# Questions at a lysine: redesigning a two-helix face against ArdA

Q: What stands out about this site?

A: K28 of the target, a positively charged lysine on an otherwise largely oily loop. The target is the antirestriction protein ArdA from Erwiniaceae, one of a family known for mimicking DNA. Its loop from G23 to T29 offers oily side chains (I24, L25, I27), K28's charge, and exposed backbone.

Target sequence: MNFTNLIVSTFLTVNTFAKYNRGILCIKTIDPASYETEADFYARCKEIHADEISPEFLFESPTGLPSAIVNEYGLNWGLMAELVRHEKDGNGQAFISFLKLKGECSAEYFEQSFIDHAENQVAALEVIADMDSLLEPLPEALRGYFDFEAYARDLFLNEYDLFEGCVFRKI

The binder is a 68-residue minibinder. Of the positions discussed here, those up to 31 lie on its first helix and those from 38 onward on its second. At the start, binder D17 and D21 pair with target K28, Q20 hydrogen-bonds to T29, and the second helix covers I27 and F11.

Starting design: SKEFEDELQKEFAEFIDELQDEGNEYVDELRKSGLLSFKEVKEIAQALVPGFVSMKTEFRQFMRELAQ

Predicted structure:
């Protein structure tokens, strides 16, 4: 397990429907990112609830995991695995932010949409301009007179999103 | 060493697991007391969870610094 990245700790608590229906709560945490396989993850869940022969798991109190990956009734292991993959590339937080913005969607959609990080819309414009050549039509002699703040506002109304420090194309 | 780091990881995991078992017993005693609603017991249970997040995060940072 690799915890050297800057992702906020990702974990949730795991209960069972049987315990929940009796009003019994469980605060034992499990970190889905720490498991190589879905089977290993559920083996730990079963170990936590070893008092039950056929537990049906209820996931609660997610931390660092968007609802597109985990909610009360399940874990989207495919998206969880993609989060781990993008974290290895340094883009785990961007992937989480995208899922918060768009909801449940494919990792491919994220990959087509994500541009880079930026602190604000004007900084984002600089990144977009480099990536998509948006300022190429603007003569260099005129750039000192150009209202970049107004242009950025228009772009982020219609064509881009800036969310949690991440710049995404609207596609 | 790798063996030392693996032993520290194991000991920390066991410590957290034991602390969470104690937390479960505490929450269950609150439930059994009849003095609190289910919503109130659940709020207390959920308020314990951020402490475990913080402990795990701090341990991960410590292990990263140790590996350097």
């Amino acid at each position: 397990m690799n915890f050297t990245n800057l992702i906020v700790s990702t974990f949730l608590t795991v209960n069972t429907f049987a315990k929940y229906n009796r009003g019994i709560l469980c605060i034992k945490t499990i970190d889905p990112a720490s498991y190589e396989t879905e089977a290993d993850f559920y083996a730990r869940c079963k170990e936590i609830h070893a008092d039950e022969i056929s537990p049906e798991f209820l996931f609660e109190s997610p931390t660092g995991l968007p609802s597109a990956i985990v909610n009360e009734y399940g874990l989207n292991w495919g998206l969880m695995a993609e989060l781990v993959r993008h974290e290895k590339d340094g883009n785990g937080q961007a992937f989480i932010s995208f899922l918060k913005l768009k909801g449940e969607c494919s990792a491919e959609y994220f990959e087509q949409s994500f541009i880079d990080h930026a602190e604000n819309q004007v900084a984002a414009l600089e990144v977009i301009a480099d990536m998509d050549s948006l300022l190429e039509p603007l003569p260099e002699a005129l750039r000192g007179y150009f209202d970049f703040e107004a242009y950025a506002r228009d772009l982020f109304l219609n064509e881009y999103d800036l969310f949690e420090g991440c710049v995404f194309r609207k596609i | 060493s790798k063996e030392f780091e693996d032993e520290l990881q194991k000991e920390f995991a066991e410590f957290i697991d034991e602390l969470q078992d104690e937390g479960n017993e505490y929450v269950d005693e609150l439930r059994k007391s009849g003095l609190l609603s289910f919503k109130e017991v659940k709020e207390i249970a959920q308020a314990l969870v951020p402490g475990f997040v913080s402990m795990k995060t701090e341990f991960r940072q410590f292990m990263r610094e140790l590996a350097q």

Every structure here, and every verdict of better or worse, is a computer prediction that no experiment has checked.

## 1. Positions 23 and 64

Q: Weaker or stronger: the binder with G to V at position 23 and R to K at position 64? The old G23 only grazes target I27, and R64 only grazes target T4.

A: Weaker, by prediction. V23 now rests against target I27, while K64 has no lasting contact. Binder L48 lets go of I27, though Q20 and V49 reach it. The contacts don't explain the decline, and the starting design remains the working design.

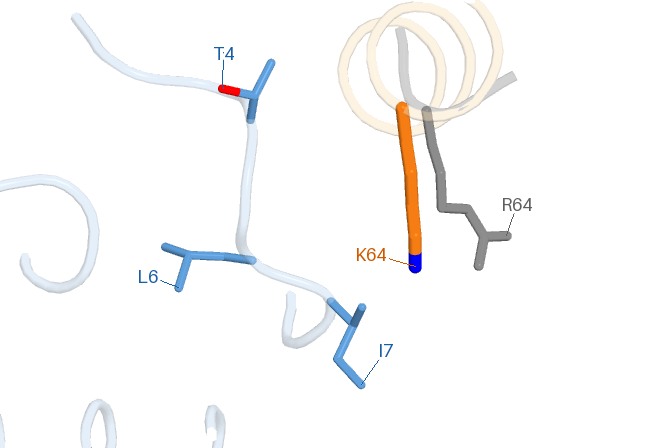
Close-up of R to K at position 64, with target residues T4, L6 and I7; old side chain gray, new one orange, target blue. Here and below, any dashes link polar atoms that lie close in one sampled model; only those that persist from model to model count as bonds in the text.

## 2. Positions 20, 41 and 42

Q: I'm tempted to drop the candidate with Q to A at position 20, V to D at 41 and K to G at 42. Q20 lies on target K28 and hydrogen-bonds to T29, V41 brushes L25, and K42 covers L25 and pairs with E60. Would I miss a better binder?

A: No, drop it; predicted binding falls sharply. The model offers no trustworthy placement, so new contacts can't be read. One inference is that A20 and G42 lack the polar groups their predecessors used, but the three mutations can't be separated. The working design is unchanged.

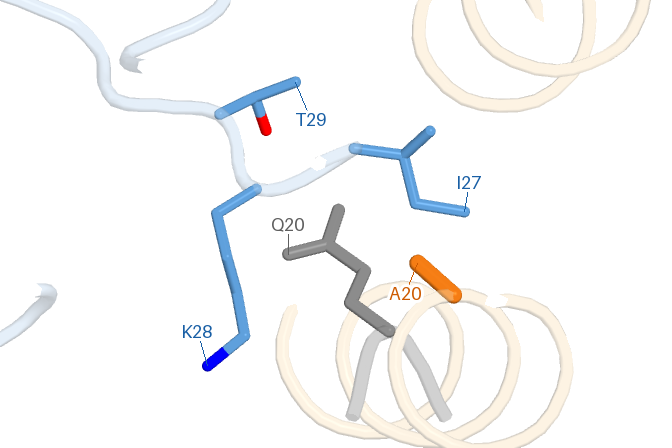
Close-up of Q to A at position 20, with target residues I27, K28 and T29.

## 3. Positions 24 and 52

Q: Should I expect N to M at position 24 with F to I at position 52 to leave binding intact, or change it? N24 touches target C26 and hydrogen-bonds to the backbone of I27; F52 covers I27.

A: Leave it about intact, the prediction says. M24 loses the hydrogen bond but lies along target C26, I27 and K28, and I52 still covers I27. Perhaps the added oily contact offsets the lost polar one. With no gain, the candidate is not carried forward.

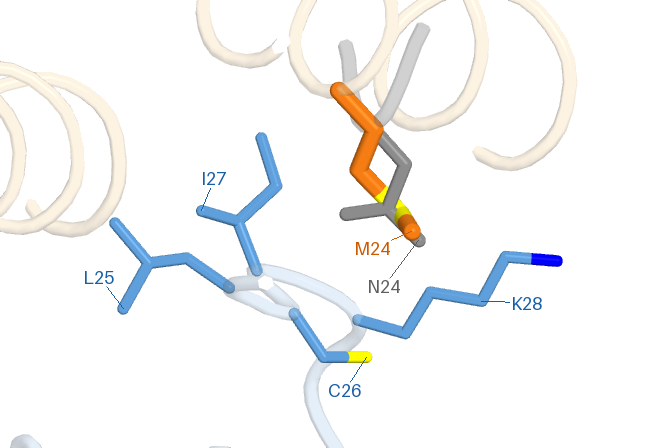
Close-up of N to M at position 24, with target residues L25, C26, I27 and K28.

## 4. Positions 27, 38 and 48

Q: If V to T at position 27, F to L at 38 and L to K at 48 were made, would binding suffer? V27 sits on target L25, F38 on Y20, G23 and L25, and L48 on I27.

A: Yes, and the predicted loss is large. No reliable pose comes back. A plausible reason is that K48 brings a charge to a spot where L48 met oily I27, though any of the three could contribute. The working design stays put.

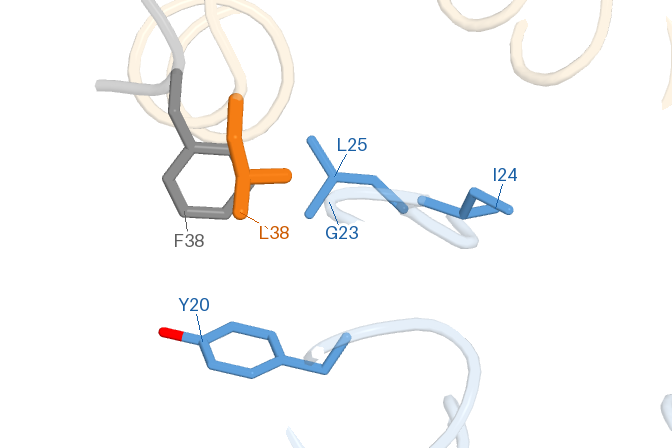
Close-up of F to L at position 38, laid onto the earlier design's pose, with target residues Y20, G23, I24 and L25.

## 5. Positions 24 and 60

Q: Does the variant with N to A at position 24 and R to K at position 60 retain, exceed or fall short of the working design's binding? N24 touches target C26 and hydrogen-bonds to I27's backbone; R60 packs against F3 and pairs with D31.

A: It falls far short, as modelled, and its pose is too uncertain to read. K60 keeps a positive charge, whereas A24 has no side chain able to hydrogen-bond, so the loss at 24 is a reasonable suspect, not a proven one. The mutations are set aside.

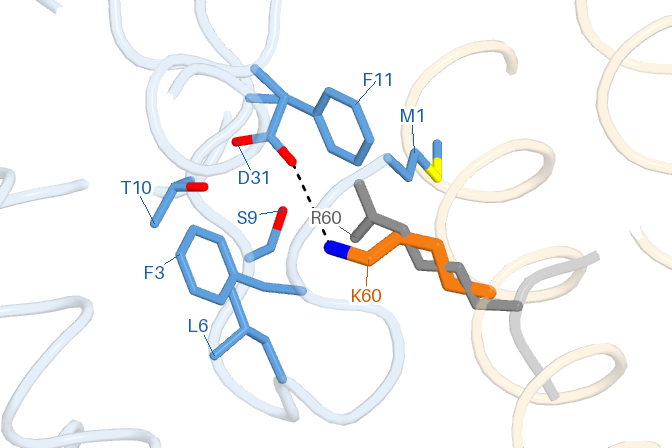
Close-up of R to K at position 60, with target residues M1, F3, L6, S9, T10, F11 and D31.

## 6. Positions 20 and 53

Q: Were the binder to carry Q to E at position 20 and V to I at position 53, how would it fare against the working design? Q20 lies on target K28 and hydrogen-bonds to T29; V53 packs against F11.

A: Likely much better, according to the prediction. E20 keeps the hydrogen bonds to target T29 and its place on K28, and I53 reaches T63 as well as F11. Binder D17 adds a backbone hydrogen bond to K28, and V49 meets I27. A negative side chain beside a lysine is a natural fit, but the credit is shared. Both mutations enter the working design.

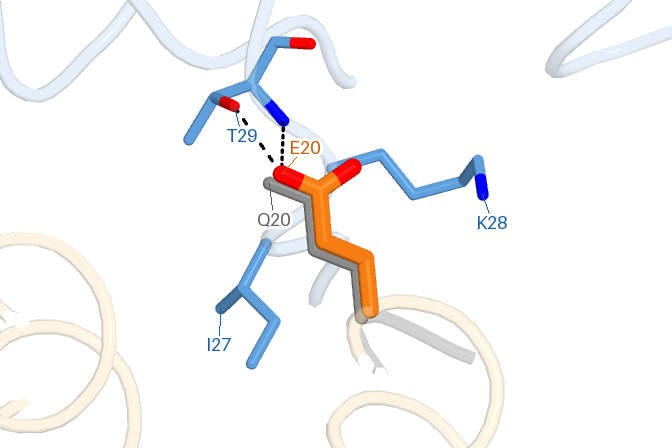
Close-up of Q to E at position 20, with target residues I27, K28 and T29.

## 7. Positions 24 and 31

Q: Weaker or stronger: the binder with N to Y at position 24 and R to S at position 31? N24 touches target C26 and hydrogen-bonds to I27's backbone; R31 lies on I24.

A: Neither; the predicted change is negligible. Y24 spreads over target I24, L25 and C26 without the old hydrogen bond, S31 merely grazes G23, and binder V49 and I53 now meet P62. The large aromatic ring may make up for what the two old residues supplied. The working design keeps N24 and R31.

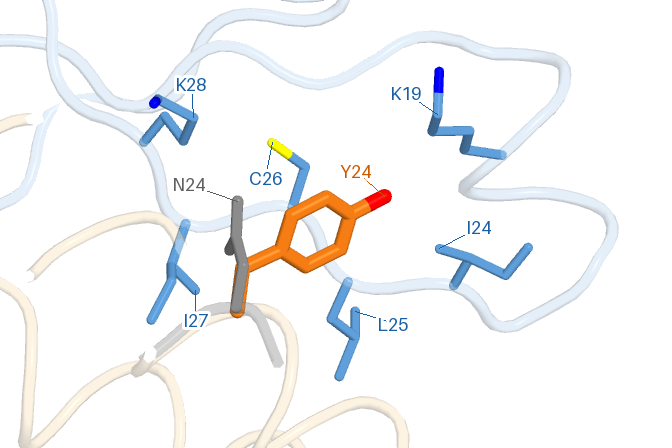
Close-up of N to Y at position 24, with target residues K19, I24, L25, C26, I27 and K28.

## 8. Positions 9, 20 and 60

Q: I'm tempted to drop Q to L at position 9, E to S at 20 and R to H at 60 from the panel. Q9 packs against target T4; E20 lies on K28 and hydrogen-bonds to T29; R60 pairs with D31 and also holds F3, L6 and V8. Would that mean missing a better binder?

A: No, drop it; binding is expected to decline greatly. L9 finds no lasting contact, S20 only skims target I27 and K28, and H60 keeps F3 but not D31. New contacts from V41, V49 and I53 don't rescue it. Losing E20's charge beside K28 may matter, as may the lost pairing at 60. The working design is retained.

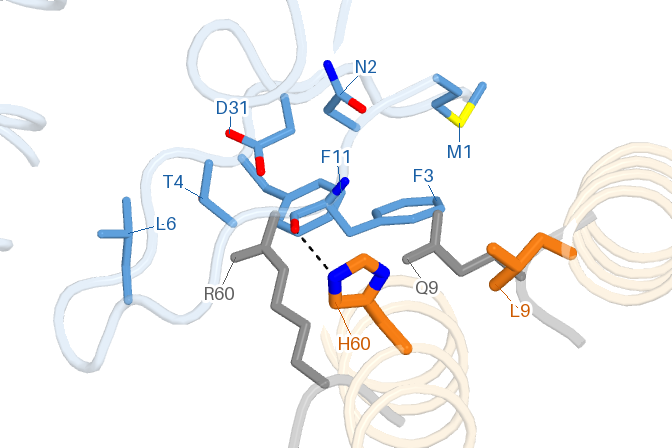
Close-up of R to H at position 60 and Q to L at position 9, with target residues M1, N2, F3, T4, L6, F11 and D31.

## 9. Positions 24, 38 and 58

Q: Should I expect N to T at position 24, F to E at 38 and E to N at 58 to leave binding intact, or change it? N24 touches target C26 and hydrogen-bonds to I27's backbone, F38 packs on Y20, G23 and L25, and E58 touches nothing steadily.

A: Change it, for the better, by a clear predicted margin. T24 keeps both of N24's contacts, while E38 and N58 have none. Binder R31 now hydrogen-bonds to target G23's backbone, R60 to S34, and V49 meets P62; K42 loses Y20 and L25. This mix of gains and losses doesn't settle the cause. All three mutations join the working design.

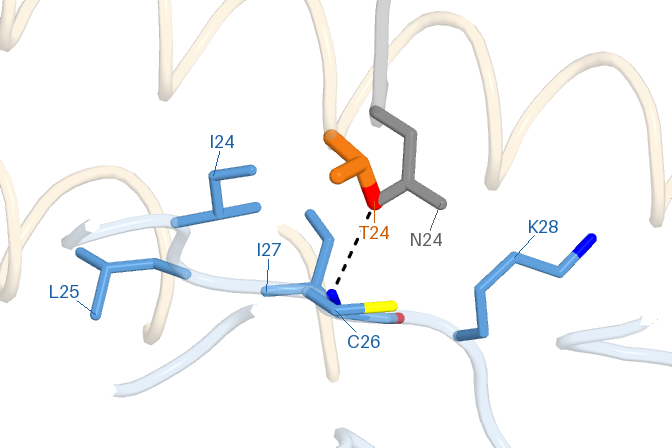
Close-up of N to T at position 24, with target residues I24, L25, C26, I27 and K28.

## 10. Positions 20, 42 and 52

Q: If E to A at position 20, K to R at 42 and F to I at 52 were made, would binding suffer? E20 lies on target K28 and hydrogen-bonds to T29, K42 lightly touches L25 and E60, and F52 covers I27.

A: Yes, badly, in the model's estimate. A20 still touches target K28 but loses T29, R42 gains a salt bridge with E60, and I52 stays on I27. Binder D17's backbone bond to K28 also goes. The missing charge and hydrogen bonds at 20 are the likeliest clue. Nothing is carried forward.

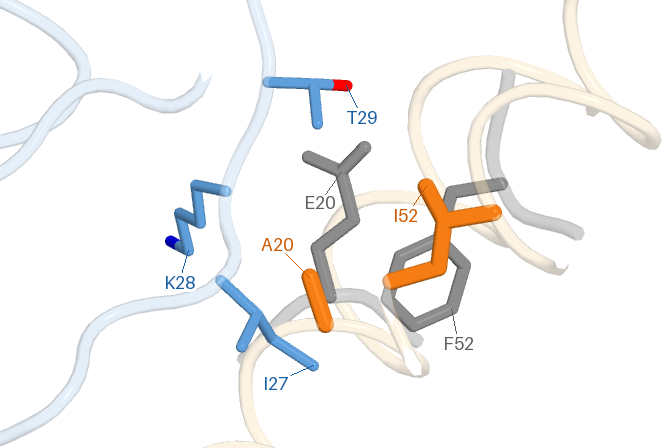
Close-up of E to A at position 20 and F to I at position 52, with target residues I27, K28 and T29.

## 11. Positions 21 and 56

Q: Does the variant with D to G at position 21 and K to G at position 56 retain, exceed or fall short of the working design's binding? D21 pairs with target K28; K56 packs on F11 and hydrogen-bonds to T29.

A: It falls far short, the computation suggests, with no dependable pose. Glycine has no side chain to replace either set of contacts, which probably hurts at one position or both. The working design holds.

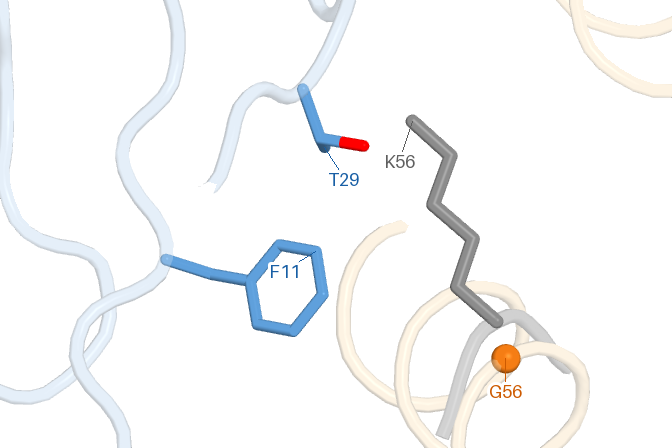
Close-up of K to G at position 56, laid onto the earlier design's pose, with target residues F11 and T29.

## 12. Positions 24, 28 and 31

Q: Were the binder to carry T to L at position 24, D to L at 28 and R to Q at 31, how would it fare? T24 touches target C26 and hydrogen-bonds to I27's backbone, D28 skims G23 and I24, and R31 hydrogen-bonds to G23's backbone.

A: Likely much worse than the working design, by prediction. The placement can't be trusted. L24 cannot make T24's side-chain hydrogen bond, one possible reason among three mutations. The candidate goes no further.

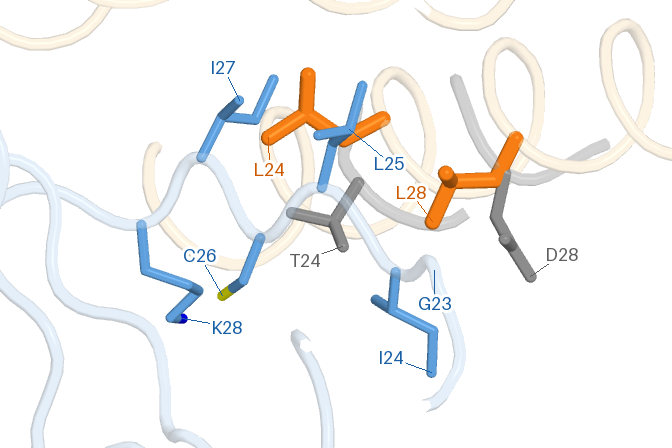
Close-up of T to L at position 24 and D to L at position 28, laid onto the earlier design's pose, with target residues G23, I24, L25, C26, I27 and K28.

## 13. Positions 20, 24 and 31

Q: Weaker or stronger: the binder with E to Q at position 20, T to I at 24 and R to S at 31? E20 serves target K28 and T29, T24 holds C26 and I27's backbone, and R31 holds G23's backbone.

A: Weaker, by a wide predicted margin, and again without a readable pose. Q20 gives up the charge facing K28 and I24 gives up a polar group; either could contribute. The working design is unaltered.

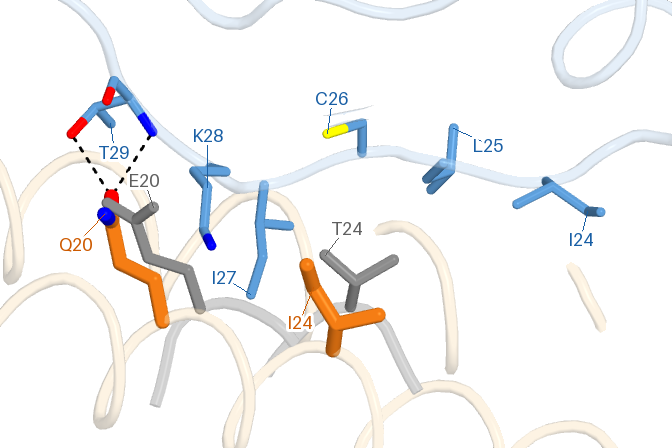
Close-up of E to Q at position 20 and T to I at position 24, with target residues I24, L25, C26, I27, K28 and T29.

## 14. Positions 20, 31 and 52

Q: I'm tempted to drop E to K at position 20, R to L at 31 and F to S at 52. E20 lies on target K28 and bonds T29, R31 bonds G23's backbone, and F52 covers I27. Would I lose a better binder?

A: No, drop it; predicted binding drops steeply. The binder settles in a different pose, with L31 on target L142, S52 on Y151, and K20 touching nothing steadily. K20 would put like charge near K28, which may help push the binder off the original site. The mutations are discarded.

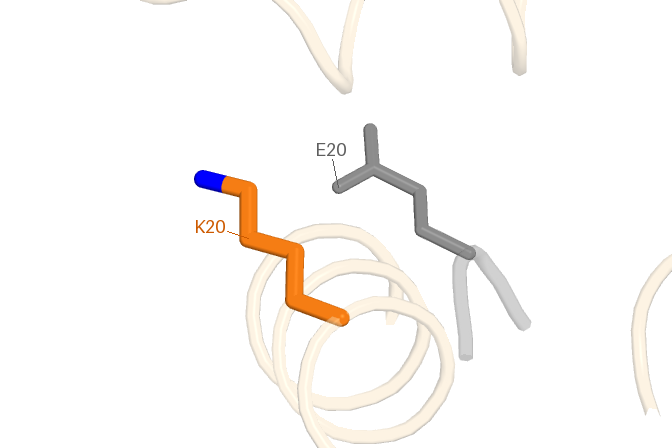
Close-up of E to K at position 20, with the old binder laid onto the new pose and no target residue near enough to draw.

## 15. Positions 27 and 45

Q: Should I expect V to A at position 27 with A to Y at position 45 to leave binding intact, or change it? V27 packs on target L25; A45 just grazes L25 and I27.

A: Change it, for the worse, though the predicted drop is not among the large ones. Y45 covers target L25, C26 and I27 and hydrogen-bonds to T13 and C26's backbone. Meanwhile A27 loses L25, and binder T24 loses C26. Smaller A27 may leave L25 less well covered, but the pair can't be untangled. The working design remains.

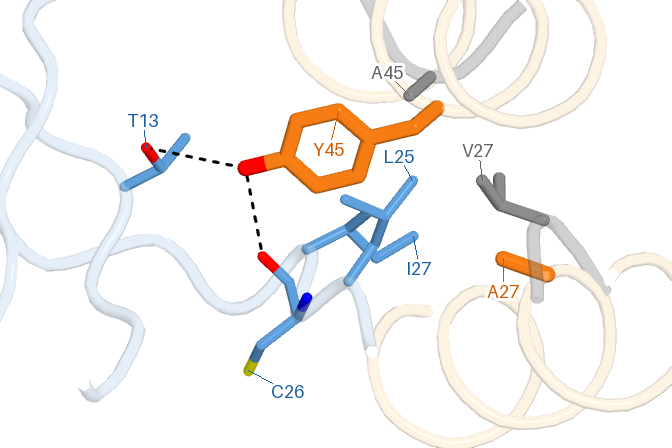
Close-up of A to Y at position 45 and V to A at position 27, with target residues T13, L25, C26 and I27.

## 16. Positions 21 and 53

Q: If D to E at position 21 and I to F at position 53 were made, would binding suffer? D21 pairs with target K28, and I53 packs on F11.

A: Yes, heavily, by prediction, and the pose is unreliable. E21 keeps the negative charge, so charge alone doesn't explain the loss; the greater size of either new side chain might. Neither mutation is kept.

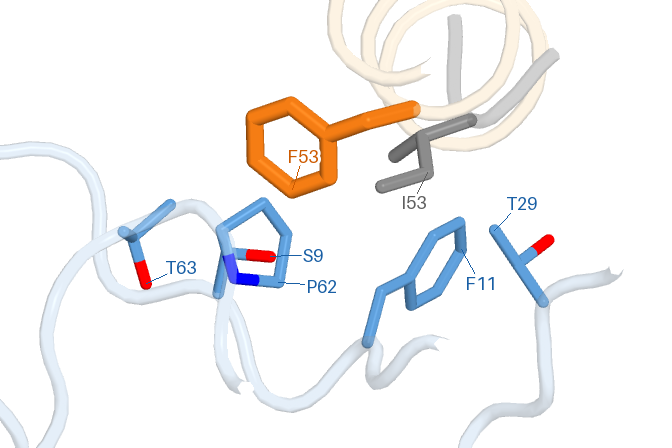
Close-up of I to F at position 53, with target residues S9, F11, T29, P62 and T63.

## 17. Positions 24 and 61

Q: Does the variant with T to D at position 24 and Q to E at position 61 retain, exceed or fall short of the working design's binding? T24 touches target C26 and hydrogen-bonds to I27's backbone; Q61 has no steady contact.

A: It falls short, by a moderate predicted step. D24 preserves both contacts and E61 still touches nothing. Binder V41 gains target L25, while E20 loses its packing on T29. These small shifts don't account for the result. The working design keeps its place.

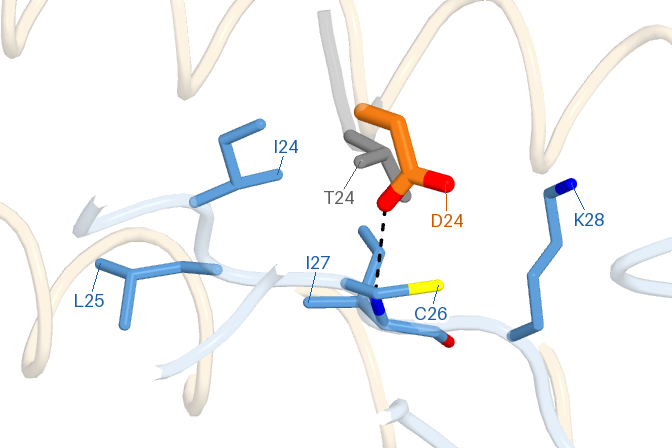
Close-up of T to D at position 24, with target residues I24, L25, C26, I27 and K28.

## 18. Positions 20 and 53

Q: Were the binder to carry E to K at position 20 and I to S at position 53, how would it fare? E20 lies on target K28 and hydrogen-bonds to T29; I53 packs on F11.

A: Likely far worse than the working design, the model predicts, with no pose firm enough to interpret. K20 would face a lysine with like charge, and S53 is smaller and more polar against an aromatic ring. Both may contribute. The candidate is left behind.

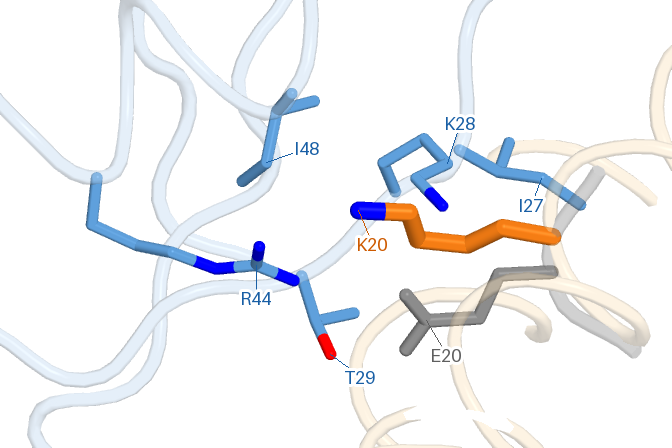
Close-up of E to K at position 20, laid onto the earlier design's pose, with target residues I27, K28, T29, R44 and I48.

## 19. Positions 17 and 56

Q: Weaker or stronger: the binder with D to W at position 17 and K to Y at position 56? D17 pairs with target K28 and R44; K56 packs on F11 and hydrogen-bonds to T29.

A: Weaker, and greatly so in the prediction. W17 lies against target R44 and E47 but has no charge to pair with K28 or R44. Y56 keeps F11 and loses T29. The lost polar contacts probably outweigh the added aromatic surface. The working design stands.

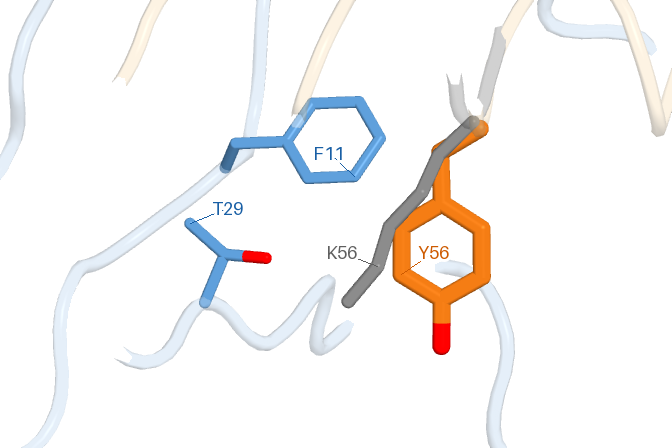
Close-up of K to Y at position 56, with target residues F11 and T29.

## What this target wants from a binder

Q: Which design comes out best?

A: The one formed at candidate 9, which carries E20, I53, T24, E38 and N58. It is predicted to bind far better than the start.

Final design: SKEFEDELQKEFAEFIDELEDEGTEYVDELRKSGLLSEKEVKEIAQALVPGFISMKTNFRQFMRELAQ

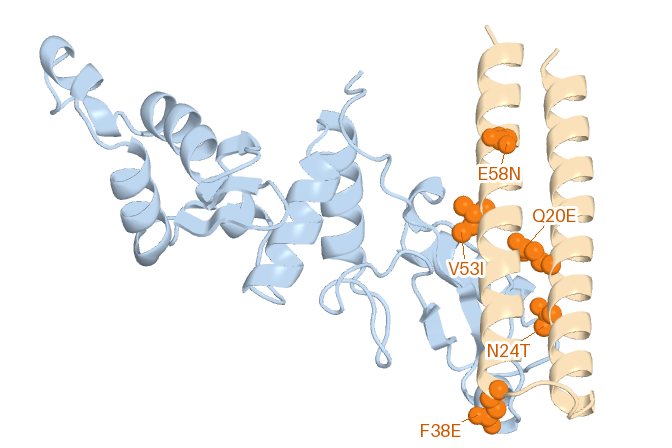
The whole final complex, target pale blue and binder pale orange, with side chains that differ from the start as orange spheres.

Q: What do the predictions favor?

A: Around target K28, they favor acids: D17, E20 and D21. At 20, alanine, serine and lysine all appear only in much weaker candidates; glutamine serves the start but is also in a losing trio later. At 21, even glutamate sits in a losing pair, so aspartate is the safer choice.

At 24, a small polar residue that reaches I27's backbone looks best, with threonine in the final design. Methionine and tyrosine held steady in earlier backgrounds, while aspartate kept the contacts and still lost ground. Contacts alone are not a verdict, as Y45 also shows.

Oily residues suit V27 over target L25, L48 and F52 over I27, V49 by T13, I27 and P62, and I53 on F11. Avoid lysine at 48 and serine at 52 or 53. Isoleucine at 52 looks tolerable in one pairing. F38 seems dispensable, since E38 belongs to the best design.

At the edges, keep K56 for F11 and T29, and R60 for D31 and S34. R31 reaches G23's backbone, though serine there was tolerated once, alongside Y24. Every candidate combined mutations, so these are leanings about positions, not isolated effects.